# Redesigning a minibinder against an ArdC family protein

Our target was an ArdC family protein from Enterobacteriaceae.

Target sequence: GSVEKYASSPFPVNAATGGHYNGVNIMLLWLAAEEKGYRSNRWLTYKQAQAVGGQVRKGESSSLGVIFKPFEKQAEDKSGSKLFDADGKPVMESRVMAKSLYLFNVEQCDSLPESVVGVTAVPLSQEDVDTVSTPVFN

Starting binder: SRRLKRLLRRILKEIFEQLKTPKEYAIFVEELFAAFFLLAKKKKPSEEKIERIKKFEEKVYRELEKNPSEAFELLVEFLEEFFD

Predicted starting complex, target first:
């Protein structure tokens, strides 16, 4: 029978590892799926699709995800002068640098195992939504 | 568009409901803007667009601790413009 609601709430997962994407990647991949009309929340890199026995179809375009790399740099005042603490040691601050991660929805791939493709997205009822475990970001 | 704004609001609400501390909110906002600068850079944006993103980042940070609801609304508005 038909269901009355679509599963628009499931967070994106990596289809090869089963891991959930976190942080800003949730937004990026959810928007990409909506914009491009994908119903699956399962995503792969190009190499992951090959590793599980499939292939991204010719002509398909990736969607952007990000990897964050932490790094430290010495804090500066407004004039660009480097800051030092009371002991004369550099004051350090943590920063992040974003790097591109190129992802494909399983719907853009051929020859993926059924376990990787997963179940076709089924609209969720309110009861189904209430019983589904909430992803943990930590 | 109204549909995009509703979608962005829903997504941000669900993400913000998973965040529990001011530090977690700040980290999310930092990562969000780092991703925006990466996306903007790939499209070879004008200096005006880059400066607009920087000004918006400052505005969100000013509101984040004292007016989280306002910071949330600013993010929705900016994301709608950015992705439009």
């Amino acid at each position: 029978g038909s269901v009355e609601k679509y599963a628009s709430s499931p967070f994106p997962v990596n289809a090869a590892t089963g891991g959930h994407y976190n942080g800003v990647n949730i937004m990026l991949l959810w928007l990409a799926a909506e914009e491009k009309g994908y119903r699956s929340n399962r995503w792969l890199t190009y190499k992951q699709a090959q590793a599980v026995g499939g292939q991204v179809r010719k002509g398909e375009s990736s969607s952007l995800g990000v990897i964050f790399k932490p790094f430290e740099k010495q804090a500066e005042d407004k004039s660009g002068s480097k800051l030092f603490d009371a002991d004369g040691k550099p004051v350090m601050e943590s920063r992040v640098m974003a790097k591109s991660l190129y992802l494909f929805n399983v719907e853009q791939c051929d020859s993926l195992p059924e376990s990787v493709v997963g179940v076709t997205a089924v609209p969720l009822s309110q009861e189904d939504v209430d019983t589904v475990s909430t992803p943990v970001f930590n | 568009s109204r549909r995009l704004k509703r979608l962005l609001r829903r997504i941000l609400k669900e993400i913000f409901e998973q965040l529990k501390t001011p530090k977690e909110y700040a980290i999310f906002v930092e990562e969000l803007f780092a991703a925006f600068f990466l996306l903007a850079k790939k499209k070879k944006p004008s200096e005006e667009k880059i400066e607009r993103i920087k000004k918006f980042e400052e505005k969100v940070y000013r509101e984040l601790e004292k007016n989280p609801s306002e910071a949330f609304e600013l993010l929705v508005e900016f994301l709608e413009e950015f992705f439009d």

Every structure and outcome here is a model's prediction, plausible but never measured.

## Round 1: A35R

We began in the binder's second helix, where Ala35 sat against the target's Val24 and Val66. Arginine was predicted to impair binding severely, so we dropped it. The model could no longer place the binder reliably, probably because a long, charged side chain suited this hydrophobic patch poorly.

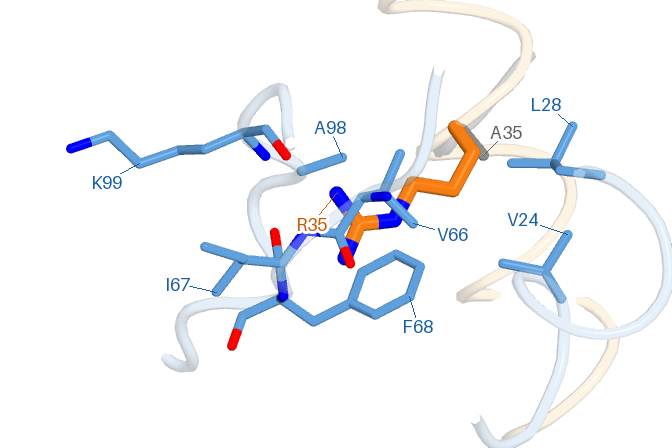
A35R laid onto the parent's pose, with the old side chain gray, the new one orange and target residues, including Val24 and Val66, blue. Throughout, dashed lines are the polar contacts of just the one model drawn; the discussion ignores those that don't recur across predictions.

## Round 2: R3Q/F28L

The binder's Arg3, in helix 1, formed a salt bridge with target Glu34, while Phe28, in helix 2, lay over target Gly23. With both changed, predicted binding was weaker, and we kept the starting sequence. Gln3 found no lasting partner, and Leu28 only grazed target Gly23 and Val24. Either loss could have mattered.

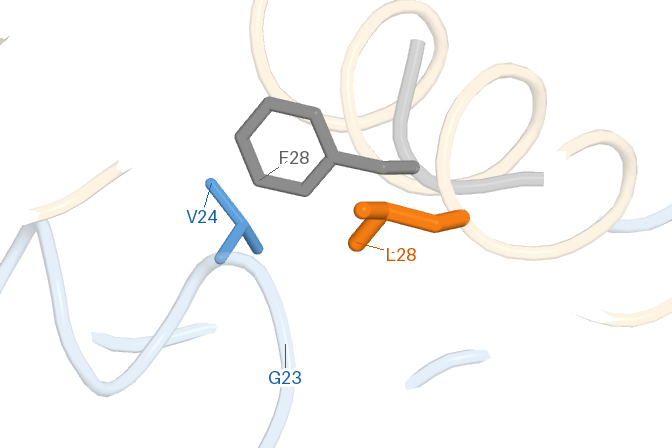
F28L beside target Gly23 and Val24.

## Round 3: I27K

Next came Ile27, a helix 2 residue with no consistent hold on the target. Lysine was expected to enhance affinity, and this variant became the parent sequence. Lys27 made no steady contact either, although binder Ile15 now reached target Met27. The contacts offered no direct explanation.

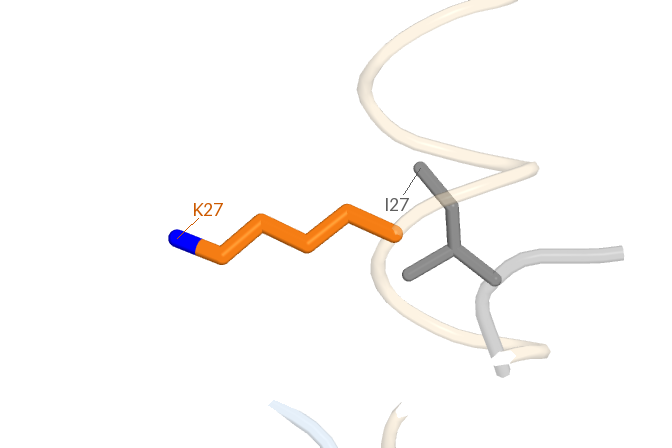
I27K, with no target residue near enough to draw.

## Round 4: R3L/R6A

In this parent sequence, neither Arg3 nor Arg6 of helix 1 engaged the target steadily. Replacing them left predicted binding essentially unchanged, and we kept the arginines. The new residues also stayed unengaged, and binder Leu32 lost target Val24. These positions apparently contributed little.

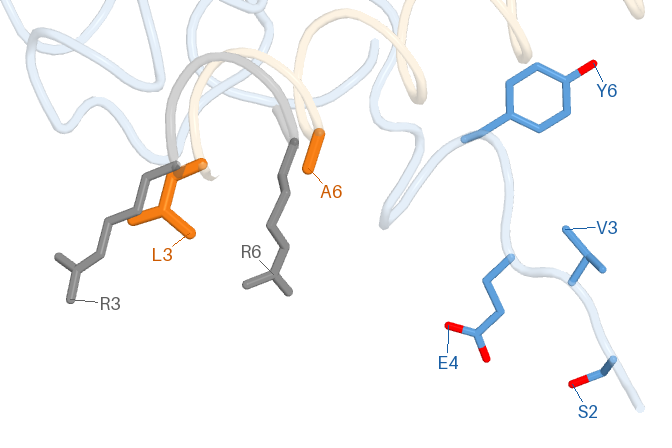
R3L/R6A near target Ser2, Val3, Glu4 and Tyr6.

## Round 5: R10L/L38R

Binder Arg10 merely brushed target Ala7 and Trp30, whereas Leu38, in helix 2, rested on the target strand at Ala98, Lys99 and Ser100. Predicted binding became far weaker, and we discarded the pair. No dependable binding arrangement emerged. Putting a charge against that strand was a plausible cause, though neither change was tested alone.

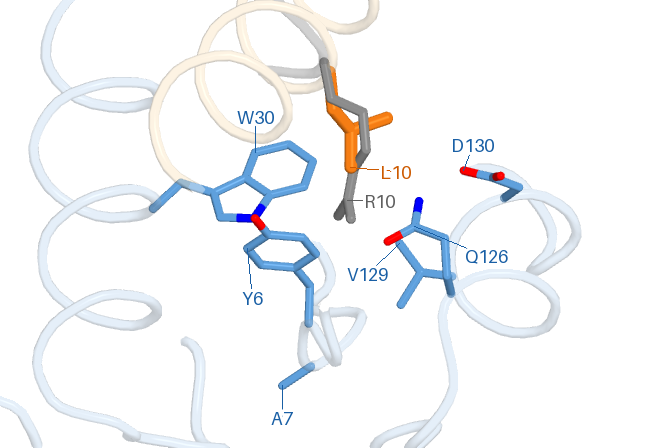
R10L laid onto the parent's pose, near target Tyr6, Ala7 and Trp30.

## Round 6: E31Q

Glu31, in the binder's second helix, leaned on target Phe68. Swapping its acid for an amide was expected to reduce affinity, so glutamate stayed. Gln31 still touched the same ring, which left the loss unexplained.

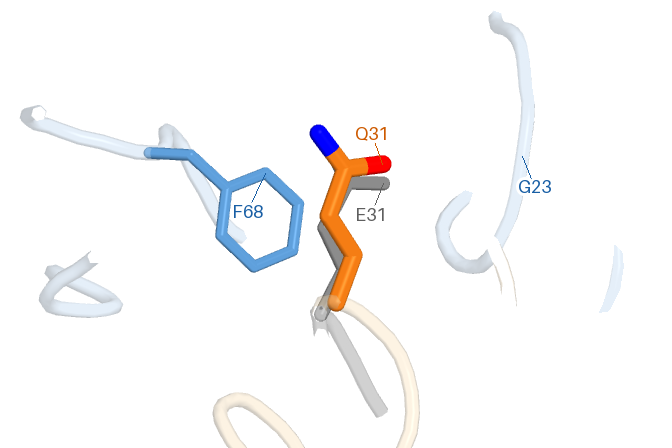
E31Q beside target Gly23 and Phe68.

## Round 7: F28I/F83Q

Here two binder rings were replaced: Phe28, over target Gly23, and Phe83 of helix 4, against target Leu31. The pair was predicted to impair binding greatly and was set aside. The binder's placement became uncertain. Isoleucine may have covered the glycine less well than a flat ring, or polar glutamine may have suited the leucine poorly.

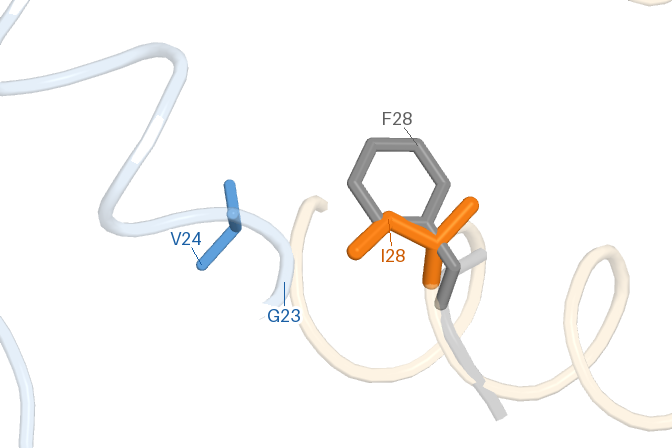
F28I near target Gly23 and Val24.

## Round 8: L7H/E31K

Leu7 in helix 1 contacted target Leu31 and Glu34, and binder Glu31 lay against target Phe68. Predicted binding weakened, and the parent sequence stood.

The binder shifted, bringing His7 to target Trp30 while Lys31 stayed on Phe68. Binder Glu30 gained a hydrogen bond to the backbone of target Val96, but binder Ile11, Glu14 and Ile15 lost target Leu31, Trp30 and Ile26, respectively. A loosened first helix probably outweighed the new bond.

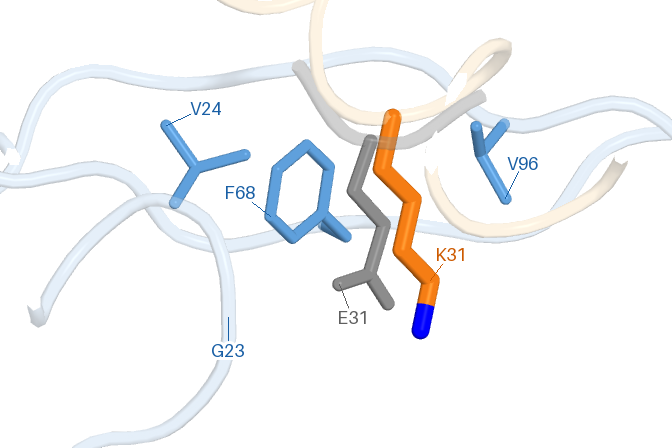
E31K among target Gly23, Val24, Phe68 and Val96.

## Round 9: I50V/F83M

Ile50, in the binder's third helix, had no regular target partner, while Phe83 touched target Leu31. Together the changes were expected to reduce affinity sharply, and we kept neither.

Neither new residue engaged the target. Binder Phe36 and Leu79 also let go of target Met27, although binder Leu8 picked it up. Lost contact from helix 4 or altered packing within the binder could have been responsible.

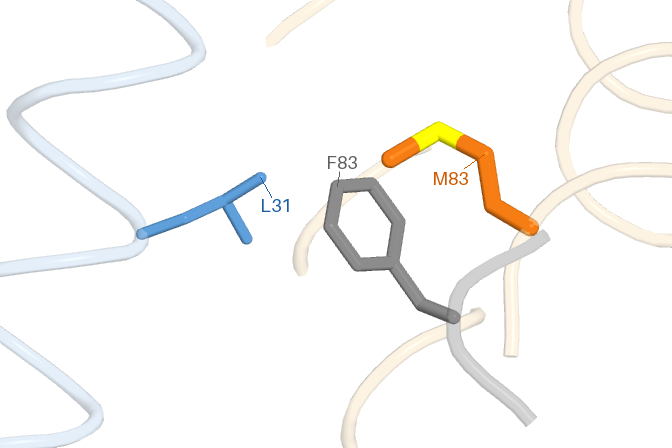
F83M beside target Leu31.

## Round 10: I11D/K42F

Ile11 of helix 1 nestled among target Met27, Trp30 and Leu31, and Lys42 of helix 2 hydrogen-bonded to target Tyr102. Predicted binding was much weaker, so the pair was rejected.

Asp11 retained only Trp30, and Phe42 just skimmed target Ser100. Binder Leu7 and Glu14 lost target Leu31 and Phe11, respectively, although binder Arg3 regained its salt bridge. Burying a carboxylate among hydrophobic groups was probably costly, and the missing hydrogen bond may have added to that.

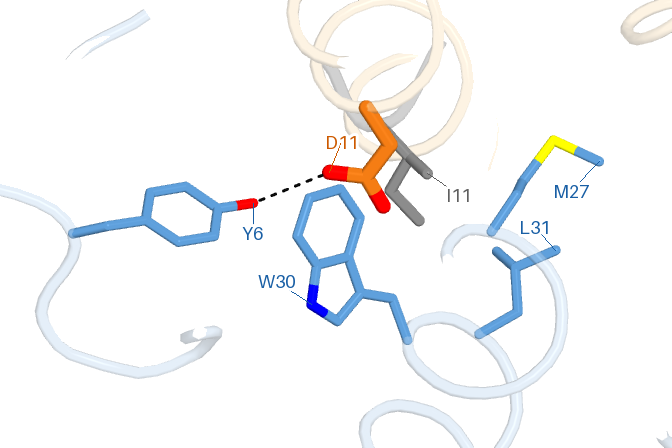
I11D among target Tyr6, Met27, Trp30 and Leu31.

## Round 11: R6F/A35I

We returned to binder Ala35, on target Val24 and Val66, together with the unengaged Arg6. This combination was predicted to impair binding substantially and went no further.

Phe6 found no partner, yet Ile35 added target Leu28 and Phe68 to alanine's contacts, while binder Phe36 lost target Met27. So touching more did not guarantee a gain. Isoleucine's branch near the backbone may have strained the helix, though Phe6 could have contributed.

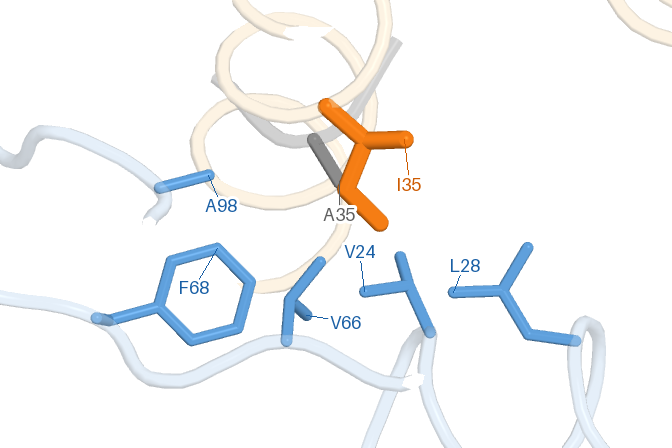
A35I among target Val24, Leu28, Val66 and Phe68.

## Round 12: L7H

This time binder Leu7, against target Leu31 and Glu34, changed alone. Histidine was expected to reduce affinity greatly, so leucine remained. His7 kept Glu34 but lost Leu31, suggesting that reaching this target leucine mattered. Why the penalty had been milder alongside E31K was unclear.

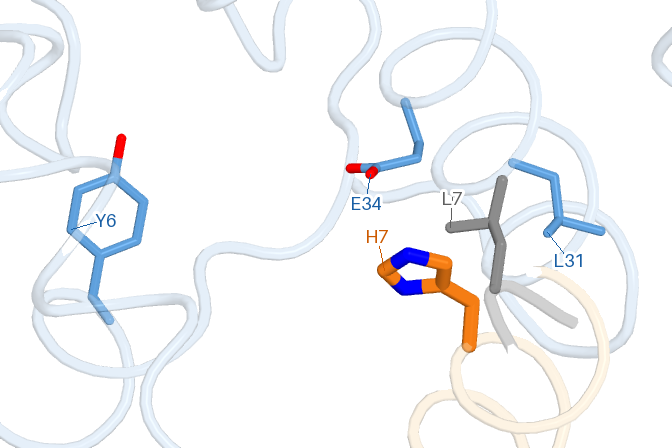
L7H near target Tyr6, Leu31 and Glu34.

## Round 13: L7R/A35L

Now two familiar binder residues changed together: Leu7, on target Leu31 and Glu34, and Ala35, on target Val24 and Val66. Predicted binding was stronger, giving us a new parent sequence.

Arg7 preserved leucine's contacts, hydrogen-bonded to the backbone of target Leu31 and formed salt bridges with target Glu34 and Glu35. Leu35 settled on target Val24 and Leu28. As the binder shifted, its Arg10 paired with target Glu34, its Glu31 reached target Val24 and its Ala34 met target Met97, while its Glu14, Phe36 and Leu39 gave up contacts.

Arginine likely suited a hydrophobic spot edged with acids, and leucine generally fits helices better than isoleucine. This round could not separate their contributions.

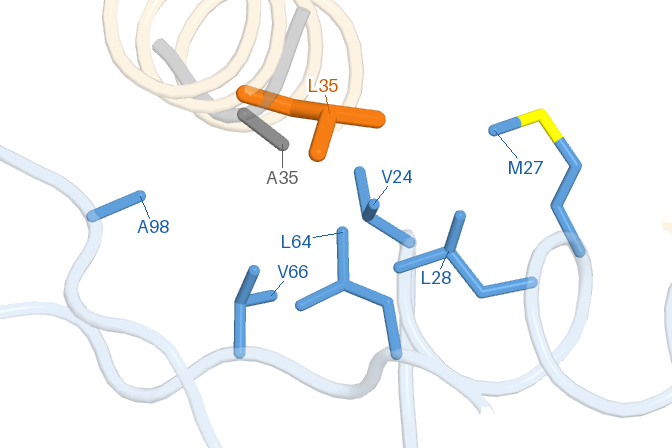
A35L among target Val24, Met27, Leu28 and Val66.

## Round 14: R7L/R10E

Binder Arg7 and Arg10 both formed salt bridges with target Glu34, and Arg7 also held target Glu35 and Leu31. Changing both made little difference to predicted binding, and the arginines stayed.

Leu7 touched target Tyr6, Leu31 and Glu34, and Glu10 met target Val3. The salt bridges therefore seemed dispensable when hydrophobic packing took their place.

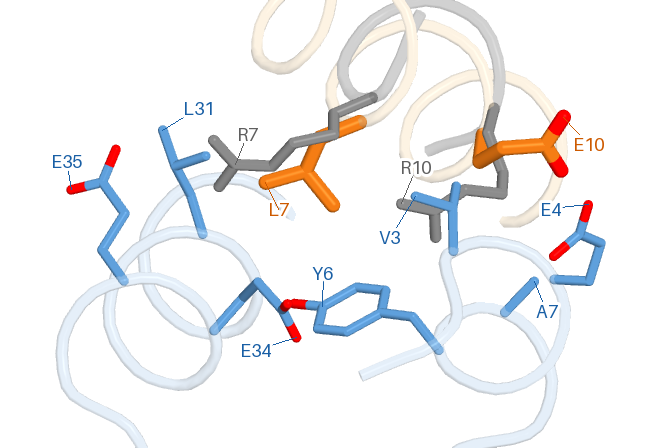
R7L/R10E near target Val3, Tyr6, Leu31, Glu34 and Glu35.

## Round 15: R7K/A34S

Binder Arg7 spanned target Leu31, Glu34 and Glu35, while Ala34 of helix 2 fitted against target Phe68, Val96 and Met97. The changes were predicted to impair binding severely, and we dropped them.

Lys7 kept a salt bridge to Glu34 but lost Glu35 and, like histidine earlier, Leu31. Ser34 hydrogen-bonded to the backbone of target Val96 and touched Phe68 and Ala98, but lost Met97. Charge alone may have been insufficient at position 7, or a hydroxyl may have been costly to bury at 34.

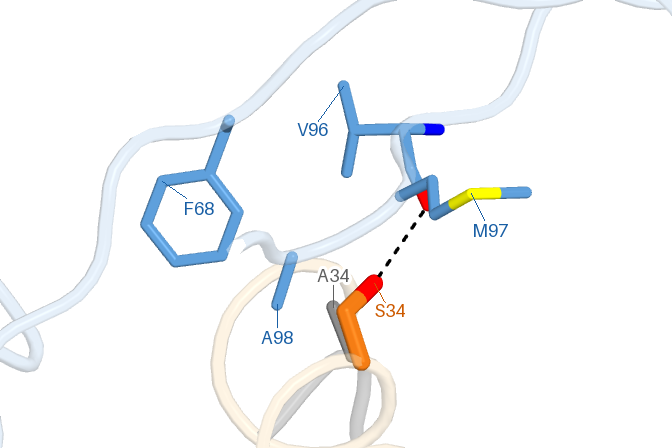
A34S among target Phe68, Val96, Met97 and Ala98.

## Round 16: E31Q/F83M

By now binder Glu31 touched target Val24 and Phe68, and binder Phe83 rested on target Leu28. The pair was predicted to improve binding, and we kept it.

Gln31 added a hydrogen bond to the backbone of target Val24 and reached Phe137, while Met83 spanned target Leu28 and Leu31. Binder Leu4, Leu12 and Glu14 gained target Leu31, Met27 and Ser8, respectively, though binder Leu8 lost Leu31. Both changes had appeared in losing variants, so the shift in round 13 may have given them more suitable surroundings.

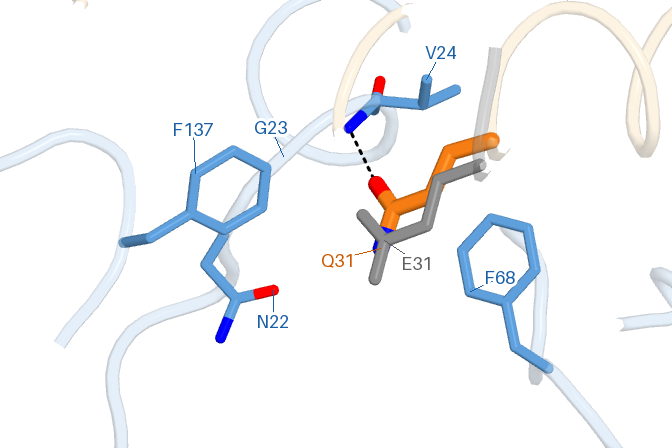
E31Q among target Gly23, Val24, Phe68 and Phe137.

## L7R/I27K/E31Q/A35L/F83M together

The best design carried these five changes, and its predicted binding was far stronger than the starting binder's.

Final sequence: SRRLKRRLRRILKEIFEQLKTPKEYAKFVEQLFALFFLLAKKKKPSEEKIERIKKFEEKVYRELEKNPSEAFELLVEFLEEFMD

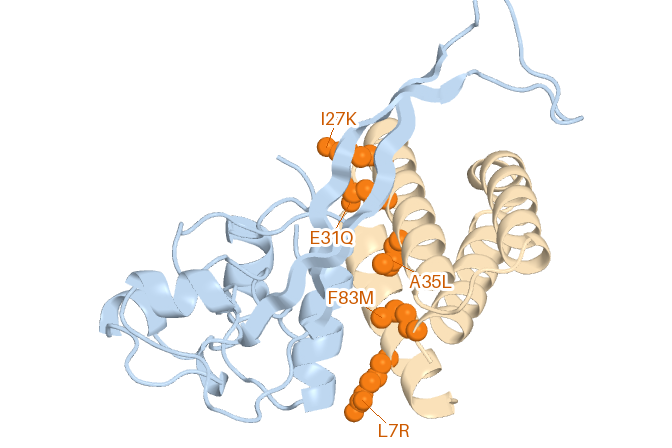
The final complex, with the target pale blue, the binder pale orange and the changed side chains as orange spheres.

So what did this target want? The predictions favored hydrophobic cover for its helix at Met27, Leu28, Trp30 and Leu31, supplied by binder Ile11, Ile15, Leu79 and a nonpolar residue at 83. Binder position 7 did best with arginine or leucine, both of which reached target Leu31.

Along the binder's second helix, they favored Phe28 over target Gly23, a small Ala34 and a nonpolar Leu38 against the target strands, and Leu35 on target Leu28. Gln31, bonded to the target backbone, was favored only in the later background, alongside Met83.

They argued against histidine at binder position 7 and arginine at 35. Less certainly, because the changes came in pairs, they disfavored charge at 11 or 38, lysine at 7, serine at 34, isoleucine at 35 and losing the ring at 28.